The target is a formyltransferase family protein from Ferroplasmaceae: MMENAIITNISATTTARFSGCTIHFATNDVDNGPIIDQRIVNVDDYDTPESLEEKIHEQEHKALVFSINLVLSGNYEINGKRVIRKL

The starting design is a 92-residue minibinder: QYYLRHPFNIGGLNLILTRPVAAPKPGEKEKYYTFDGKEVEHPYKANADLYQITLKVLKKAPPSPLAKKAIKNTEQNIKLAEKAIAEFEARQ

This is the structural model for those sequences.
Amino acid sequence: MMENAIITNISATTTARFSGCTIHFATNDVDNGPIIDQRIVNVDDYDTPESLEEKIHEQEHKALVFSINLVLSGNYEINGKRVIRKL
Amino acid sequence: QYYLRHPFNIGGLNLILTRPVAAPKPGEKEKYYTFDGKEVEHPYKANADLYQITLKVLKKAPPSPLAKKAIKNTEQNIKLAEKAIAEFEARQ
């Protein structure tokens, strides 16, 4: 029942068609810091909570690696609430 | 929409990894998760997991003063988290 309801809700709404993860700098306004990287995954009709979490986890790993290397390189600047990547 | 947040630190810079999760039902306690999605009752376990992953990435990065500082800070945070976990488990 609970798993079916979750899948049905995901497939029944267009806003539930995407999920993902975000890495951002911390600020005093916790959820509004400049975004370093953001990864999007599609929510497919037959995804379970477990299969969706697996998709998100794969992208979290990539986002974490990218964000750490970007910060270590210093090849970025902050413009308001945006992180501008430098090549 | 409700978000799971994993703070971490790179050489004095504070970063947050977030992802959407289902909102807790009314009356439910706040839950914490490891990076691989296992539910835990203590934020120290979730933080320790992320610090270990961060450390692996940092050690693969090209050496730099910032990377060396970030490795040292991450190792210290792992030790603090492990101590906090051990103290929590001793109370059980």

The site combines a strand edge with a helical surface. The binder's second strand pairs with the target's backbone at T22, H24 and A26, while its helices cover a hydrophobic stretch of the target from L64 to L72. Nearby lies a more polar patch, made of target H57, E60 and H61.

Every structure and outcome here comes from prediction rather than measurement, so treat the effects on binding as educated guesses. Each mutant is built from the best design so far and compared with it.

## L13→I

Would swapping the starting design for the L13→I mutant give us a better binder? No, the prediction is a sideways move. On the binder's second strand, leucine and isoleucine both rest against target F25. The binder shifts and picks up contacts elsewhere, but to no net benefit, so L13 stays.

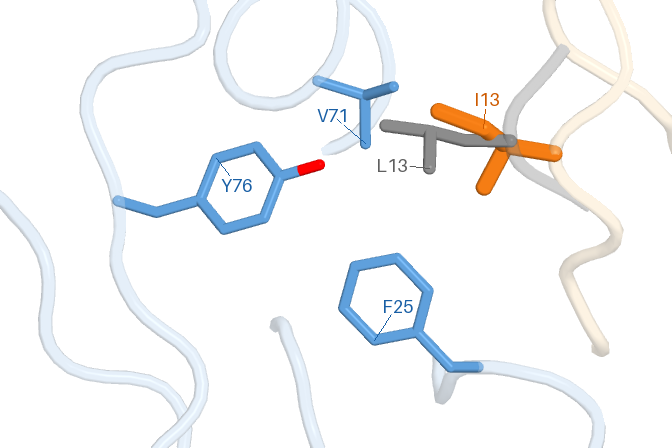
Binder L13→I beside target F25, V71 and Y76, with the old side chain in gray, the new one in orange and target residues in blue. Each close-up shows one of several predicted models, with close polar atoms joined by dashes; the discussion ignores those that don't recur across predictions.

## V21→I

Does V21→I make the binder less effective? No, it is predicted to bind more effectively. Valine in this binder loop has no consistent partner, whereas isoleucine just brushes target I7, T8 and N9. The pose adjusts too, bringing binder L66 against target V71. The extra carbon may help the loop settle onto the target, and I21 is carried forward.

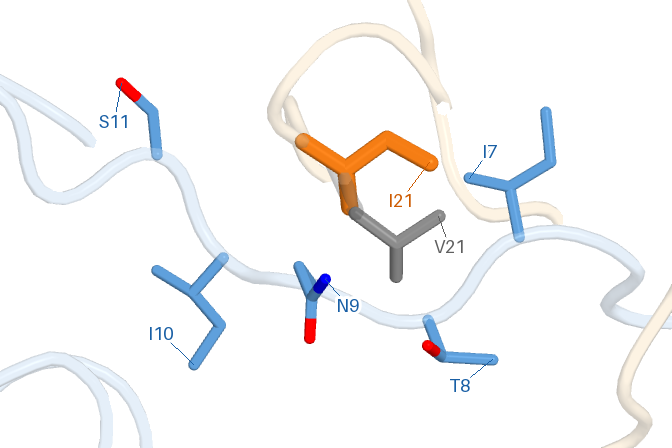
Binder V21→I with the target loop from I7 to S11.

## I16→S

Might I16→S make this a weaker binder? Yes, predicted binding is weaker. Serine preserves the second strand's backbone hydrogen bond to target H24, but gives up isoleucine's packing against target H24 and A26. Strand pairing seems to benefit from a branched hydrophobic side chain lying across it, so I16 stays.

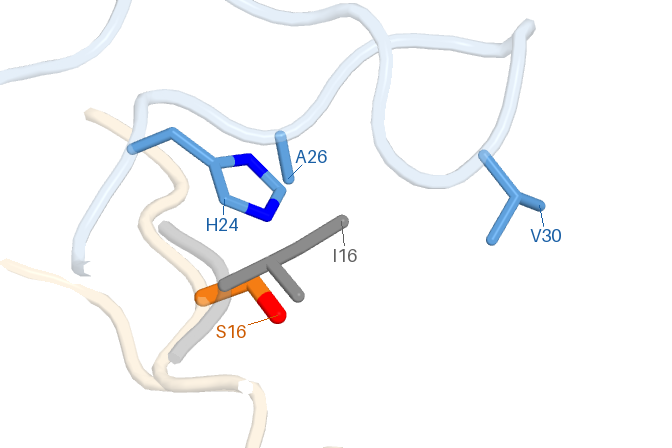
Binder I16→S near target H24, A26 and V30.

## V57→I

What does V57→I do to binding strength? It leaves the computed strength about the same. Valine on the binder's first helix touches target I68, and isoleucine also reaches L64 and V65. However, binder I53 loses target L64 and binder L66 loses target V71, which may cancel the gain. The mutation is dropped.

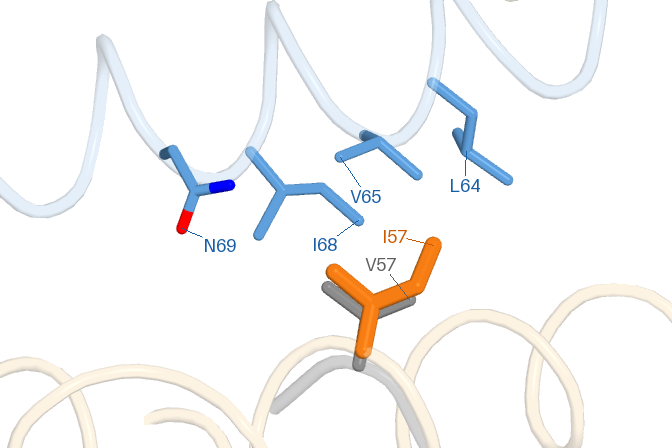
Binder V57→I facing target L64, V65, I68 and N69.

## F35→L and V57→I

Is combining F35→L with V57→I likely to harm binding? No, the pair is predicted to be neutral. In the binder's loop, L35 keeps the backbone hydrogen bond to target H57 and the packing on E60 and H61, but trades packing on H57 for L64. Binder I57 again spreads across target L64, V65 and I68. The pose moves, and the losses include binder R19's salt bridge to target E53. Neither mutation is kept.

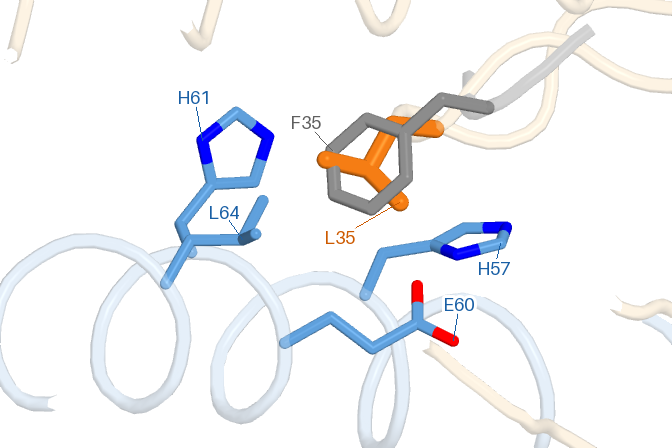
Binder F35→L among target H57, E60, H61 and L64.

## D36→E and P43→A

How is binding affected by D36→E together with P43→A? Positively, according to the prediction. Binder D36, in a loop, only grazes target H57. Glutamate, one carbon longer, lies against that histidine and hydrogen bonds to both it and target H61.

Position 43, on the binder's first helix, has no lasting target contact as proline or alanine. The new hydrogen bonds are the more visible explanation, but removing a proline could also affect the helix. Both mutations are carried forward.

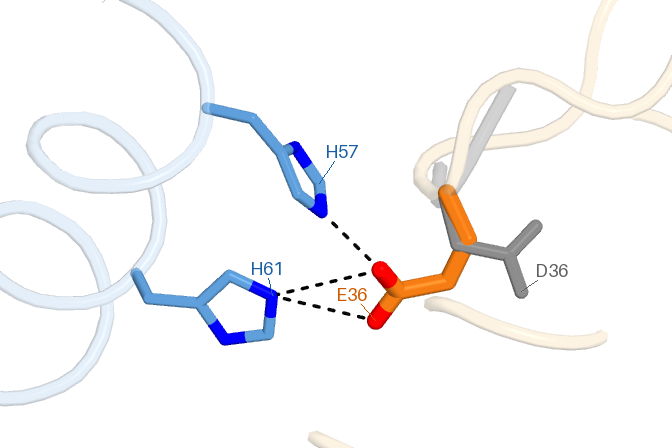
Binder D36→E beside target H57 and H61.

## F35→W

Would the F35→W mutant improve on the best design so far? No, it is a predicted setback. Tryptophan retains phenylalanine's contacts with target H57, E60 and H61, adding L64 and a backbone hydrogen bond to H57. Yet the binder shifts, and its F8, I21 and Y33 lose target I68, I7 and T8, respectively. Making room for the larger ring may spoil the fit elsewhere, so F35 stays.

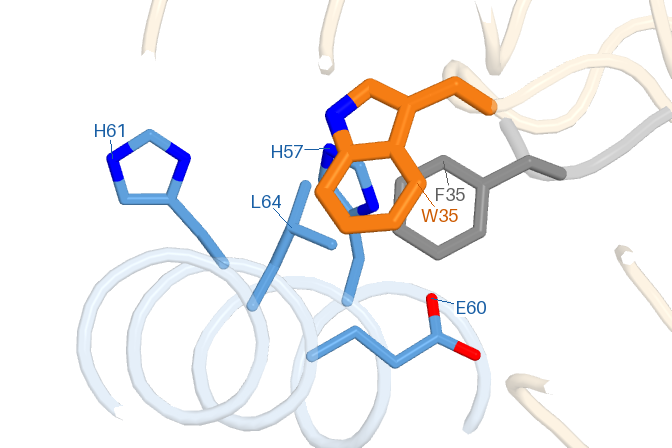
Binder F35→W with target H57, E60, H61 and L64.

## R19→F and E30→F

Do R19→F and E30→F leave the binder less effective? Yes, far less effective in the prediction. On the binder's second strand, R19 lies against target C21 and I56, while phenylalanine meets only E60. Binder E30, in a loop, skims target A5, I6 and I7, and its replacement finds no stable partner. Binder E36 also loses its hydrogen bond to target H61.

An aromatic ring is plausibly a poor substitute for arginine beside acidic target residues, though either mutation could be responsible. Both are discarded.

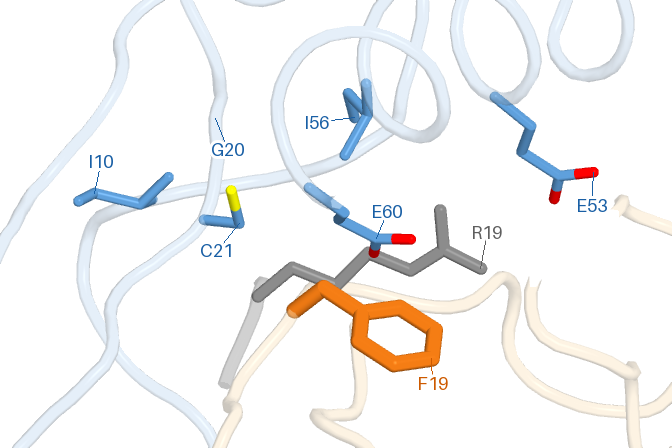
Binder R19→F near target C21, E53, I56 and E60.

## L15→M and V57→H

Could L15→M with V57→H make for a weaker binder? Not weaker, just equivalent, as modelled. Methionine on the binder's second strand keeps leucine's contacts with target F25 and I36 and adds V71. Histidine on the first helix covers target V65 and I68, as valine does. Binder F8, I53 and T54 lose packing against the target helix, perhaps offsetting any gain. The pair is not kept.

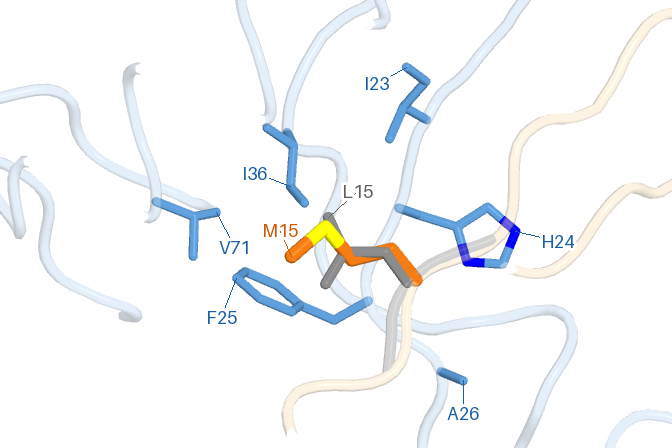
Binder L15→M with target I23, F25, I36 and V71.

## Y33→F and L80→R

What is the impact of Y33→F and L80→R? Predicted binding strength is essentially unaffected. Binder Y33, on the third strand, touches target T8, N9 and I10, while phenylalanine holds none of these steadily. Position 80, on the binder's second helix, has no regular contact before or after. The contacts don't explain why the losses cost so little, and neither mutation is adopted.

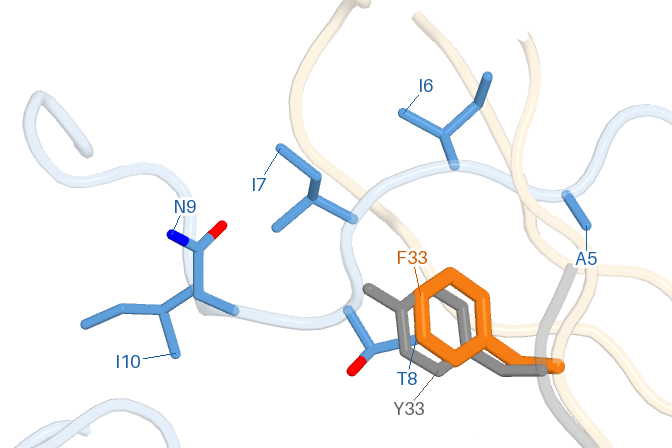
Binder Y33→F alongside the target loop from A5 to I10.

## L15→K

Is L15→K likely to be harmful? Yes, it is expected to be very harmful to binding. Leucine on the binder's second strand sits against target F25 and I36. Lysine makes no dependable contact, and the binder adopts a different pose. Burying a charge on this hydrophobic patch is probably too costly, which fits the earlier tolerance of uncharged methionine. L15 stays.

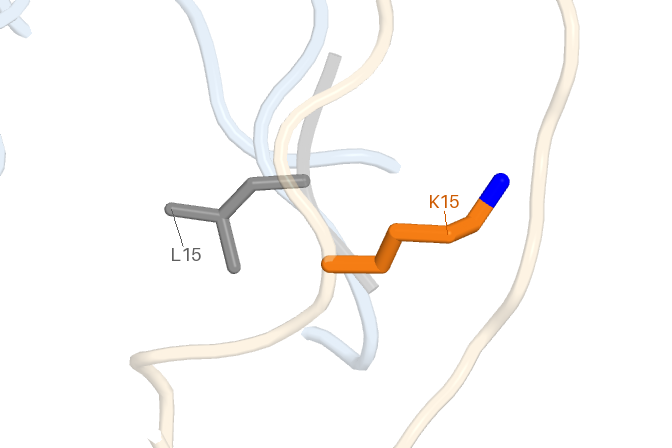
Binder L15→K, with the previous binder superimposed on the new pose.

## A43→E

How does A43→E affect binding? It doesn't, really, in the prediction. Neither side chain engages the target from this spot on the binder's first helix. A shift in pose brings binder P20 onto target I10, while binder I21 and Y33 let go of target I7 and T8. The design keeps A43.

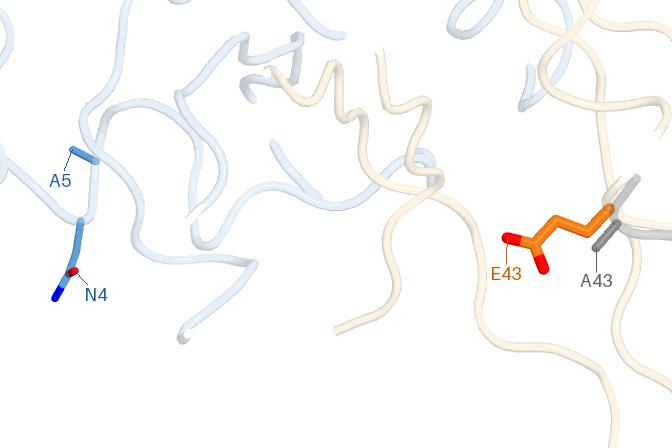
Binder A43→E with target N4 and A5.

## H6→R

Would switching to the H6→R mutant improve the design? Yes, it is a predicted improvement. Histidine on the binder's first strand has no steady hold on the target, but arginine lies against target I7. Its long hydrocarbon stem may supply the reach that histidine lacks. Some packing disappears elsewhere, including binder I21's contact with the same isoleucine, yet R6 joins the best design so far.

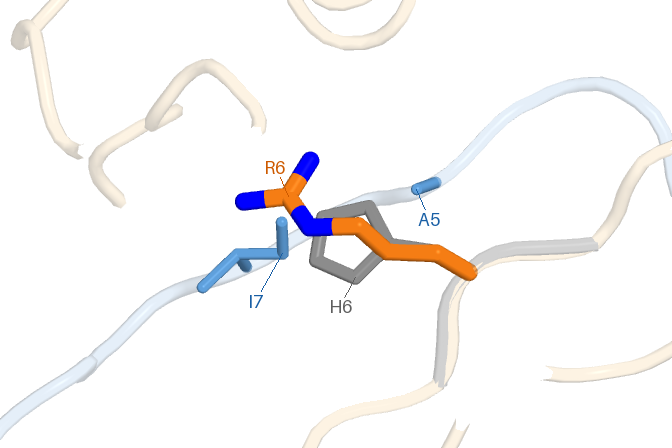
Binder H6→R beside target A5 and I7.

## N14→K

Does N14→K render the binder less effective? No, it is modelled as equally effective. Both residues pair the binder's second strand with target A26 through a hydrogen bond between backbones, which presumably makes the side chain a minor concern. N14 remains.

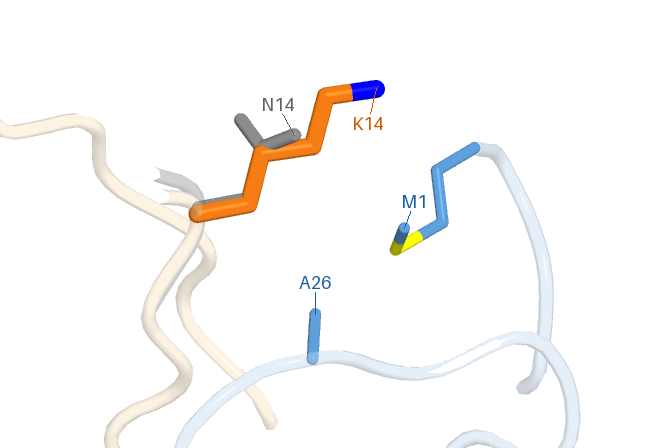
Binder N14→K near target M1 and A26.

## F35→L

Might F35→L, on its own, weaken the binder? Yes, the computed result is a weaker binder. Leucine again exchanges packing on target H57 for L64. Next door, binder E36 loses its side-chain hydrogen bonds to target H57 and H61, although it gains a backbone bond to H57.

The earlier, neutral mutant containing L35 had no E36 to disturb. That may explain the difference, though the two designs also differ elsewhere. F35 is retained.

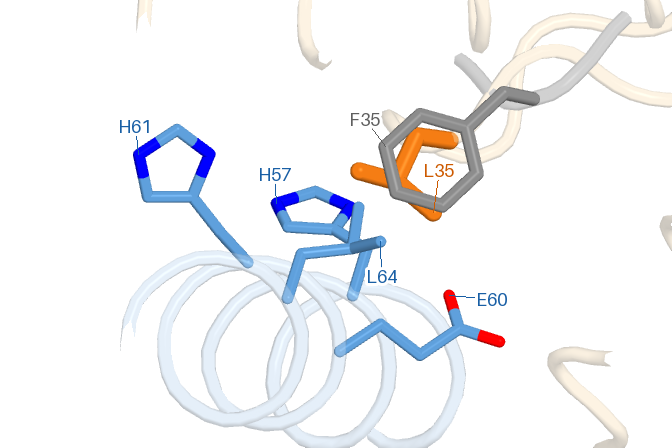
Binder F35→L shown with target H57, E60, H61 and L64.

## R6→M and L66→E

What happens to binding strength with R6→M and L66→E? It falls sharply in the prediction. Methionine on the binder's first strand gives up target I7 and only brushes L64. On the second helix, binder L66 covers target V71 and L72, whereas glutamate scarcely reaches L72. The pose shifts, and binder A22 loses its backbone pairing with target S11.

A charge probably suits that hydrophobic surface poorly, but the two mutations' effects can't be separated. Both are dropped.

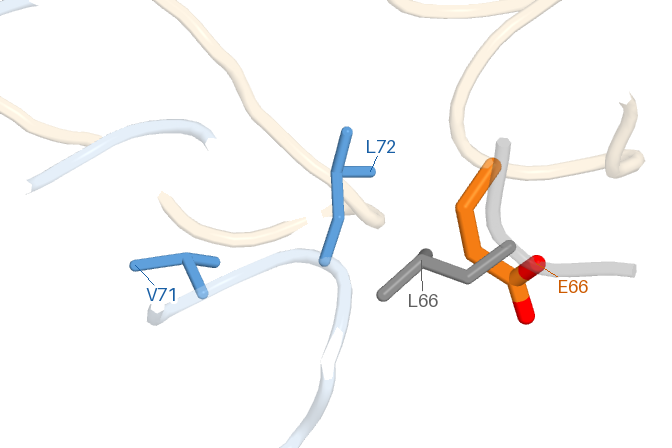
Binder L66→E next to target V71 and L72.

## A22→V

Is A22→V likely to hurt binding? No, it is expected to be neutral. This binder loop residue keeps its backbone hydrogen bonds to target N9 and S11, and valine adds packing against S11. The backbone seems to do the useful work, and A22 stays.

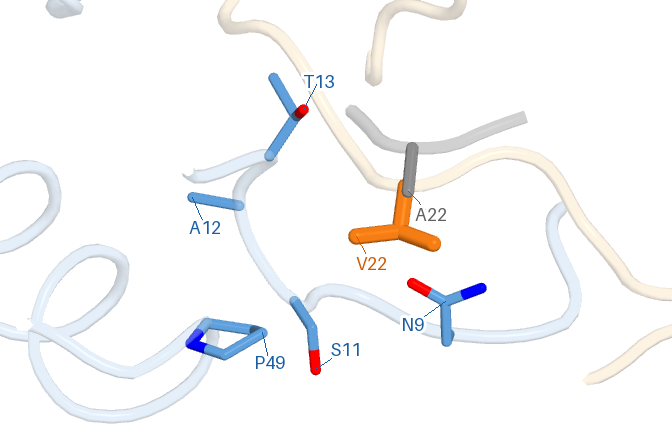
Binder A22→V near target N9, S11, A12 and T13.

## What this target wants

The best design overall carries H6→R, V21→I, D36→E and P43→A. It is predicted to be far better than the starting design, with a confidently modelled interface.

Its sequence is: QYYLRRPFNIGGLNLILTRPIAAPKPGEKEKYYTFEGKEVEHAYKANADLYQITLKVLKKAPPSPLAKKAIKNTEQNIKLAEKAIAEFEARQ

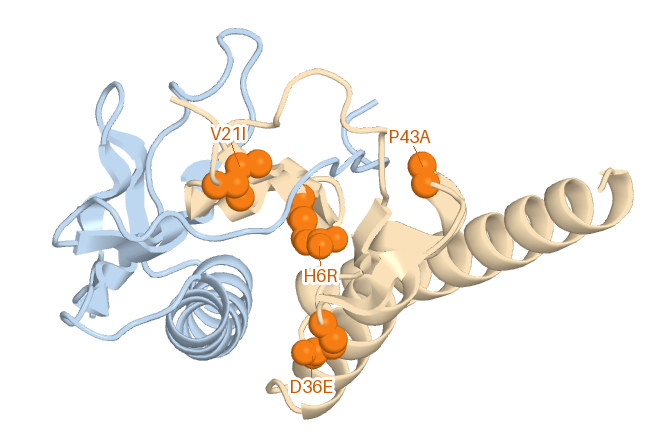
The final complex, with the target in pale blue, the binder in pale orange and the side chains changed from the start as orange spheres.

The predictions favor a binder that pairs its backbone at positions 14, 16 and 18 with the target's strand edge and backs this up with hydrophobic side chains. Binder position 15 suits leucine or methionine against target F25 and I36, and position 16 does better with isoleucine than serine. Binder F8, I10, L50, T54, V57, L58, L66 and A67 cover the target's helical surface from L64 to L72, where extra bulk at binder position 57 brings no clear gain.

Around that core, the predictions reward reach: isoleucine at binder position 21 and arginine at 6, both along the target's N-terminal loop. At target H57 and H61, they favor binder F35 beside a hydrogen-bonding E36, though the glutamate's gain comes paired with P43→A. Binder R19 complements target E53 and E60, and binder R5 pairs with target D31.

The predictions argue against lysine at binder position 15 and against trading F35 for tryptophan or leucine. Less certainly, because the evidence comes from double mutants, they warn against an aromatic replacement for binder R19 or a negative charge in place of binder L66. Added contacts at one position can cost contacts elsewhere, so judge each mutation across the whole interface.